# Editing a minibinder against a DUF1653 domain-containing protein

The starting design is a helical minibinder of 94 residues, modelled against a small DUF1653 domain-containing protein.

Target sequence: MTEIKPGKYKHFKGAVYEVLGIAKHSETLDELVLYQHDGQYWVRPVAMFLETIERSGRIMPRFEFIGE

Starting design: MSERAQKLIREIEELIEKIRALQYEYAPYTRKSEKGKELAQEILKTMEELAKRVDELARISEEARDFVRRARAFLTFHYRALMYRINGGDLDDH

Here is the predicted structure of the unmutated complex.
Amino acid sequence: MTEIKPGKYKHFKGAVYEVLGIAKHSETLDELVLYQHDGQYWVRPVAMFLETIERSGRIMPRFEFIGE
Amino acid sequence: MSERAQKLIREIEELIEKIRALQYEYAPYTRKSEKGKELAQEILKTMEELAKRVDELARISEEARDFVRRARAFLTFHYRALMYRINGGDLDDH
Repeated sequence: MTEIKPGKYKHFKGAVYEVLGIAKHSETLDELVLYQHDGQYWVRPVAMFLETIERSGRIMPRFEFIGE
Repeated sequence: MSERAQKLIREIEELIEKIRALQYEYAPYTRKSEKGKELAQEILKTMEELAKRVDELARISEEARDFVRRARAFLTFHYRALMYRINGGDLDDH
């Protein structure tokens, strides 16, 4: 399993998000990536954060690490 | 609780872990790829096996009520997420 480093990630639509860490969903026990953009916090299961997407014939990661 | 209920709980936990492992394996593949299609089908099959056991546990054990609720929450969320992805819904803003 690829470890998700805290830091800046580029979403495939271009926005830059800050990954803060991993949380656990209290009921399902899923590991959730905690990330934010413009002060809005988001969570996404780790496998879904790591998804590869296909857009307009291009295959790319949903999120790409670009630095701390 | 009964031996049957305890066995079902262990099997349910194993199937949940199998689904999670398959989801990690699936993550780098697209929905149209041969491997992606194979993994999506294996996840769906495993969810069906899970659902059957959760339904049986619900029928035979009132004591497992909270466990059943959590397993159903897992199934509901992950089934909808998988359907969303394989139908091309994975292009959202977040």

Binder helix 1 rests against the target's Val46, Ala47 and Leu50 and forms a backbone hydrogen bond with its Thr52. Helix 3 runs from the target's Glu27 and Asp30 across to Met48 and Glu51. The binder's acidic C-terminal tail reaches a patch containing target Lys13, Trp42, Arg44 and Arg62.

Nothing here was measured in a lab: both the structures and the outcomes are computed predictions. Each round edits the incumbent, meaning the best design so far.

1. L91E. Binder Leu91, in the tail, lies against target Phe12 and Ile53, and its backbone hydrogen-bonds to Lys13. Predicted affinity rises, and this becomes the incumbent. Glu91 keeps the backbone bond and gives up the hydrophobic contacts. An acid may suit the nearby target Lys13 and Arg55, although no salt bridge from Glu91 appears.

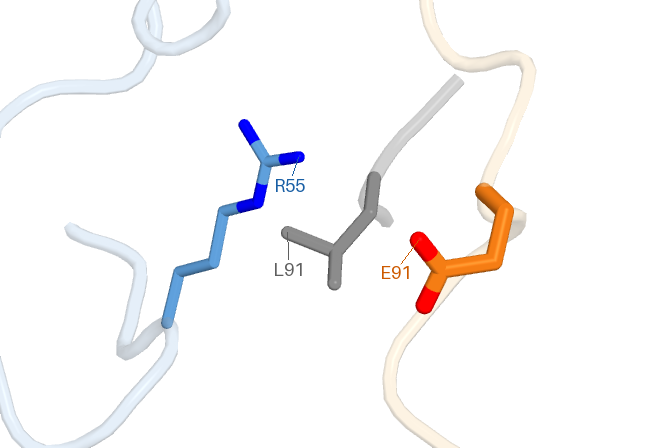
L91E near target Arg55, with the old binder laid onto the new pose, the old side chain gray, the new one orange and target residues blue. The close-ups each come from a single predicted structure, whose polar contacts are dashed; the text goes by what most predictions agree on, which may be fewer bonds.

2. F77S+H94D. Phe77, on helix 3, covers target His25, Asp30, Leu32 and Pro45. The terminal His94 leans on target Trp42 and hydrogen-bonds to Tyr17 and, through its backbone, Tyr35. The pair is predicted to impair binding. Ser77 only grazes target Thr28 and Asp30, while Asp94 finds no lasting partner. Losing either ring could be responsible.

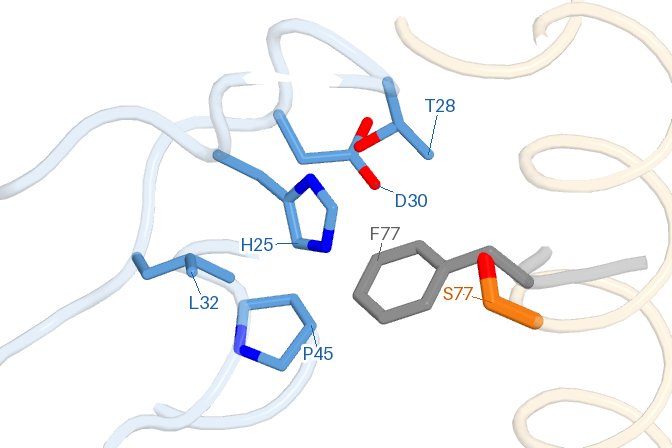
F77S with target His25, Thr28, Asp30, Leu32 and Pro45.

3. T30V. Binder Thr30, in the loop after helix 1, touches target Ile59. Predicted affinity falls sharply. Val30 still meets Ile59 and also reaches target Glu54, so its contacts do not explain the drop. Valine is nearly threonine's shape, which suggests the hydroxyl matters, perhaps in shaping the loop.

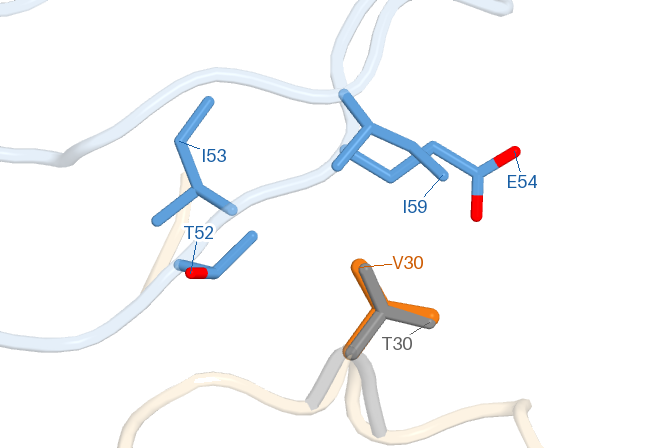
T30V with target Thr52, Ile53, Glu54 and Ile59.

4. F77M+Y84M. Phe77 sits over the target's His25, Asp30, Leu32 and Pro45, and Tyr84, further along helix 3, touches its Met48. The variant underperforms in silico. Met77 reaches only target Thr28 and Asp30, and Met84 makes no consistent contact. A flexible chain probably covers this surface less well than a flat ring, but the two edits cannot be separated.

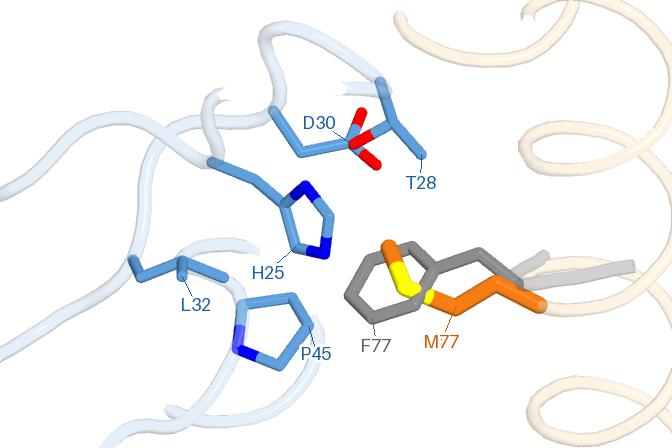
F77M with target His25, Thr28, Asp30, Leu32 and Pro45.

5. P28R+Q41E. Pro28 ends helix 1 with a backbone hydrogen bond to target Thr52, while Gln41 on helix 2 lies off the interface. Predicted affinity is about unchanged, so the incumbent stays. Arg28 makes the same bond and Glu41 remains uninvolved. Position 28 appears to work through its main chain.

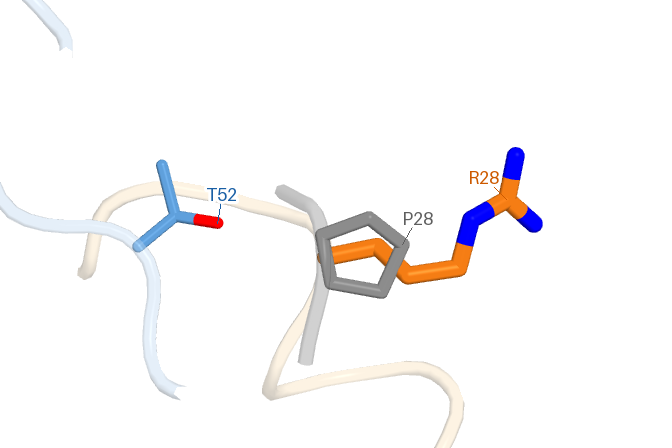
P28R with target Thr52.

6. A27W. Ala27, on helix 1, nestles against target Leu50 and shares a backbone-to-backbone hydrogen bond with Thr52. The predicted effect is strongly negative. Trp27 retains that bond but leaves Leu50 for target Ala47, Met48 and Glu51. The indole is probably too large for a spot where the two main chains come so close.

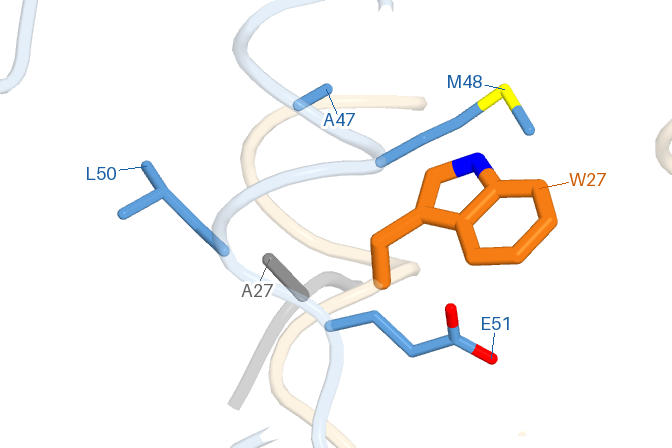
A27W with target Ala47, Met48, Leu50 and Glu51.

7. T30I+Y84Q. Binder Thr30 contacts target Ile59, and Tyr84 contacts target Met48. By the model, this variant is less likely to bind. Ile30 touches target Glu54 and Ile59, as valine did, and Gln84 lets go of Met48. The result fits a need for the hydroxyl at 30, though the other edit may contribute.

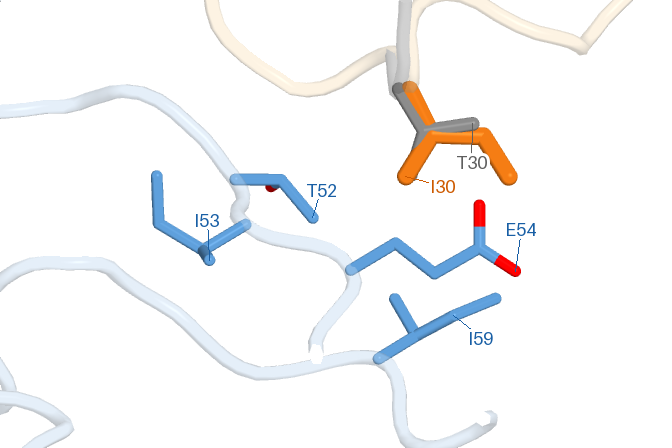
T30I with target Thr52, Ile53, Glu54 and Ile59.

8. D93H. In the incumbent, tail residue Asp93 forms salt bridges with target Arg44 and Arg62, hydrogen-bonds to His11, and lies against His11 and Phe12. Predicted affinity falls. His93 manages only backbone hydrogen bonds, to target His11 and Arg62. The likely cost is the negative charge, which suits this basic patch.

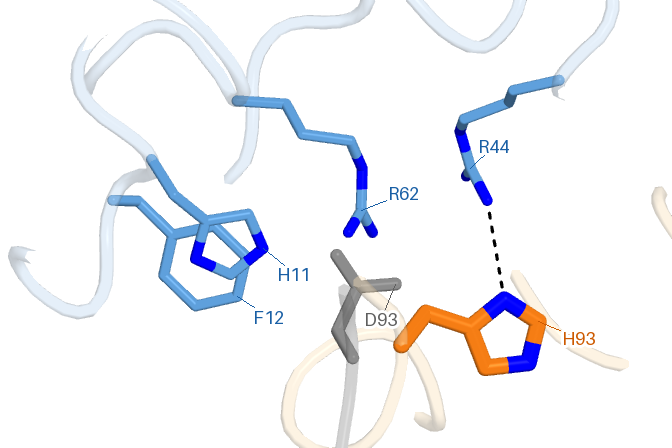
D93H with target His11, Phe12, Arg44 and Arg62.

9. H94T. Binder His94 rests on target Trp42, hydrogen-bonds to Tyr17 and makes a backbone bond to Tyr35. The edit is predicted to impair binding. Thr94 preserves only the Tyr35 bond. Imidazole offers both a flat face and hydrogen bonding, a combination that neither threonine nor the earlier aspartate seems able to replace.

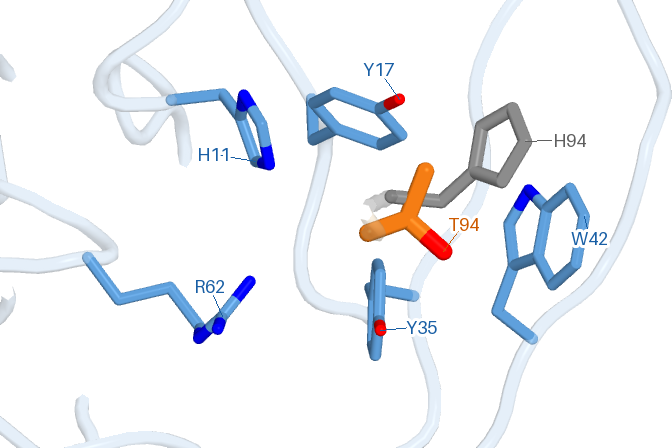
H94T with target His11, Tyr17, Tyr35, Trp42 and Arg62.

10. Q23I+A27V. On helix 1, Gln23 brushes target Ala47, while Ala27 meets target Leu50 and bonds to the Thr52 backbone. The predicted effect is negative. Ile23 is as peripheral as before, and Val27 keeps alanine's contacts while adding Ala47. Elsewhere, binder Phe74 loses target Thr28. Extra bulk at 27 may nudge the binder out of place, although Ile23 cannot be ruled out.

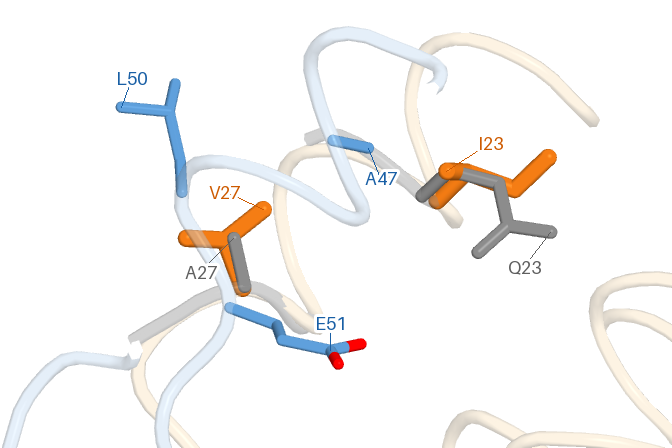
Q23I and A27V with target Ala47, Leu50 and Glu51.

11. P28K+A81L. Pro28 bonds through its backbone to target Thr52, and Ala81 on helix 3 only just reaches target Met48. The pair outperforms in silico and becomes the incumbent. Lys28 keeps the backbone bond, and Leu81 now sits firmly against Met48. Binder Ala27 and Arg85 also gain hydrogen bonds to Thr52. Leucine filling a hydrophobic gap is plausible, especially as arginine at 28 came with no gain, but neither edit is tested alone.

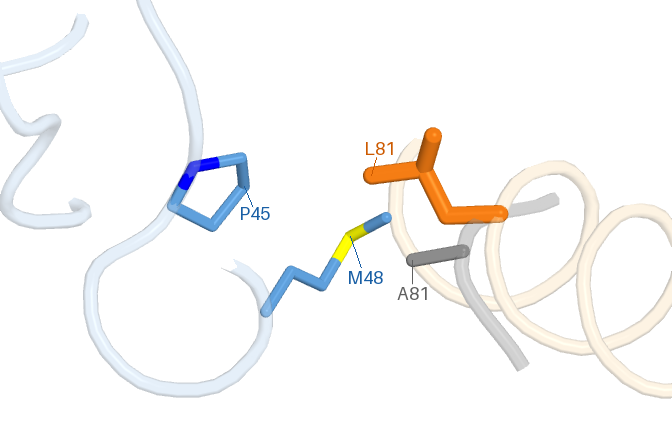
A81L with target Pro45 and Met48.

12. H78N+R85K. His78 on helix 3 touches and hydrogen-bonds to target Asp30. Arg85 lies along target Glu51, forms a salt bridge with it and bonds to the Thr52 backbone. Predicted affinity rises, and both edits carry forward. Asn78 keeps the hydrogen bond and Lys85 the salt bridge, while binder Phe77 gains contact with target Asp30 and Leu32. Slimmer side chains may let the helix settle better, though the credit cannot be divided.

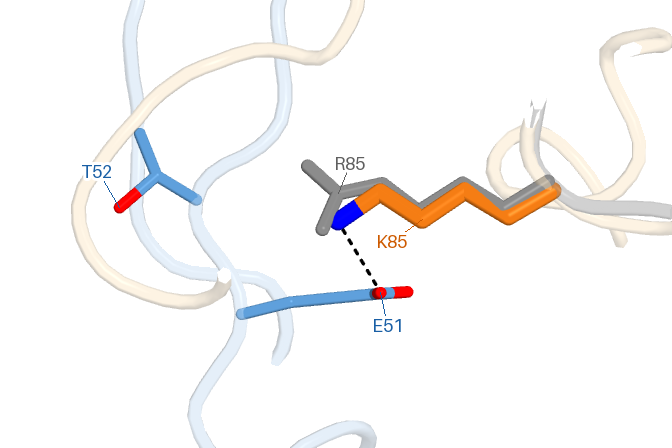
R85K with target Glu51 and Thr52.

13. E91D. Binder Glu91 holds target Lys13 through a backbone hydrogen bond. The predicted effect is neutral, and the incumbent stands. Asp91 keeps that bond and adds salt bridges to target Lys13 and Arg55. Such ion pairs may be worth little when exposed to water, and either acid seems to serve.

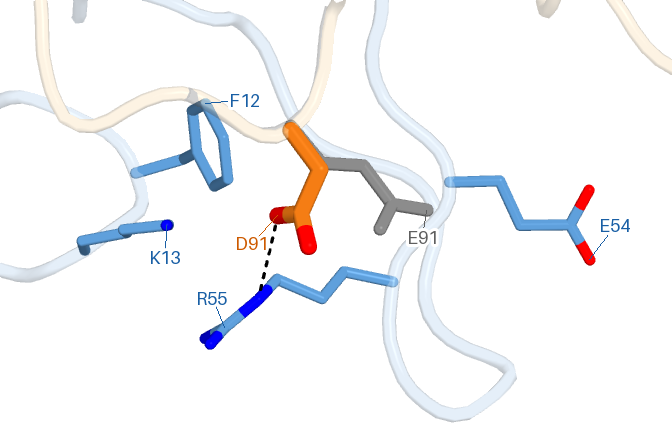
E91D with target Phe12, Lys13, Glu54 and Arg55.

14. I86L. Ile86, late in helix 3, has no regular contact with the target. Predicted affinity holds level, so the edit is not kept. Leu86 makes no contact either, as expected for a conservative swap off the interface.

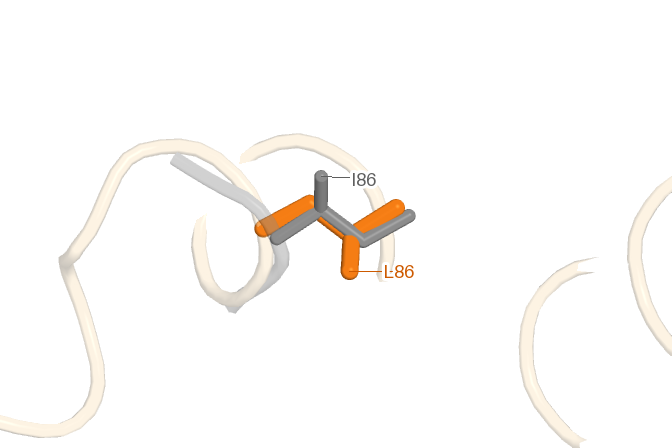
I86L, with no target residue close enough to draw.

15. D92E. Tail residue Asp92 makes a backbone hydrogen bond to target Arg62. The variant is less likely to bind, by the model. Glu92 switches to target Lys13, forming a backbone bond and a salt bridge, and binder Thr30 loses touch with target Thr52. Since the charge is the same, the longer side chain may be shifting the tail from its preferred position.

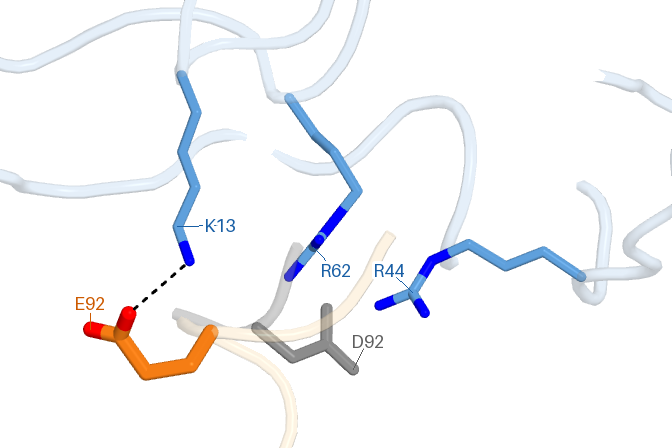
D92E with target Lys13, Arg44 and Arg62.

16. A64S+E91D. Ala64 sits in a binder loop that does not engage the target, and Glu91 has its backbone bond to target Lys13. The pair ties with the incumbent in silico and is not adopted. Ser64 touches nothing on the target, and Asp91 again pairs with target Lys13 and Arg55 to no evident benefit.

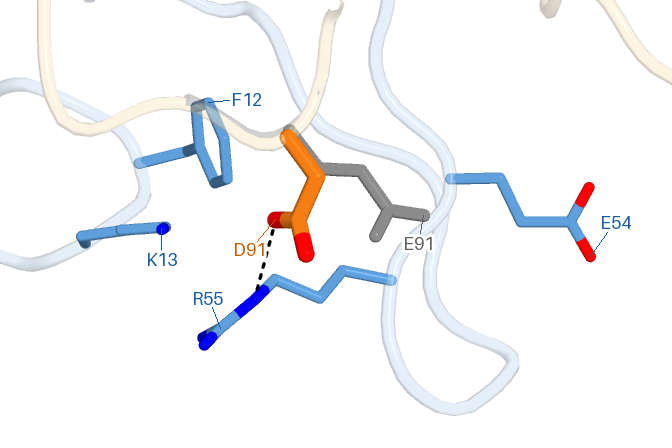
E91D, in the A64S+E91D variant, with target Phe12, Lys13, Glu54 and Arg55.

17. I86L+E91D. Binder Ile86 is off the interface, and Glu91 bonds to target Lys13 through its backbone. Predicted binding is much the same, leaving the incumbent in place. Leu86 stays clear of the target, while Asp91 keeps the backbone bond and forms a salt bridge with target Arg55. Two individually neutral edits remain neutral together.

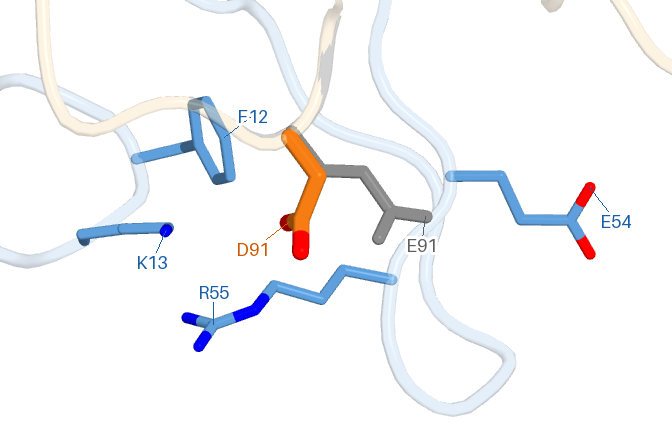
E91D, in the I86L+E91D variant, with target Phe12, Lys13, Glu54 and Arg55.

18. Y29W. Tyr29, in the loop after helix 1, skims target Thr52. Predicted affinity falls. Trp29 is just as marginal, but binder Thr30 trades target Thr52 for Ile53, Leu81 loses target Pro45, and Asp90 approaches the like-charged target Glu51. The larger ring probably acts indirectly, by disturbing how the binder sits.

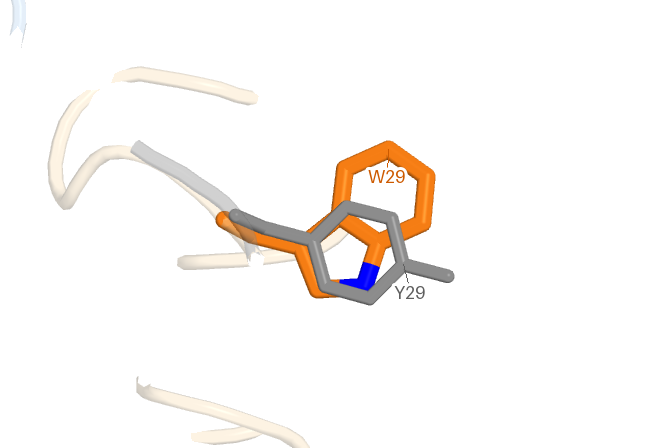
Y29W, with no target residue close enough to draw.

The best design is the incumbent from round 12, carrying P28K+H78N+A81L+R85K+L91E. It is predicted to bind far better than the starting design, and its interface is modelled with confidence.

Final design: MSERAQKLIREIEELIEKIRALQYEYAKYTRKSEKGKELAQEILKTMEELAKRVDELARISEEARDFVRRARAFLTFNYRLLMYKINGGDEDDH

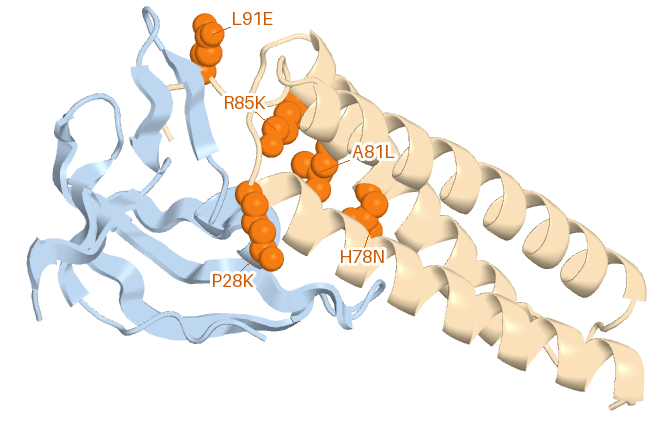
The whole final complex, with the target pale blue, the binder pale orange and side chains that differ from the start shown as orange spheres.

Around binder helix 1, the predictions favor a close fit to the target's Leu50 and Thr52. That means a small alanine at 27, followed in the loop by Tyr29 and Thr30, while position 28 accepts a long basic side chain. Binder Arg20, at target Asp30, and Tyr24, over target Val46, Ala47 and Leu50, also carry the interface but were never varied.

On helix 3, they favor the aromatic Phe77 over target His25, Leu32 and Pro45, and the hydrophobic Leu81 against target Pro45 and Met48. Alongside these go a compact hydrogen bonder at 78 for target Asp30 and lysine at 85 for target Glu51. All these preferences come from paired edits, so they are less certain individually.

In the tail, the predictions favor acids facing the target's basic patch: glutamate or aspartate at 91, and aspartate at 92 and 93. His94 completes the fit against target Tyr17 and Trp42. They disfavor bulk at 27, tryptophan at 29, a purely hydrophobic side chain at 30, a longer acid at 92, loss of the charge at 93 and loss of the ring at 77 or 94.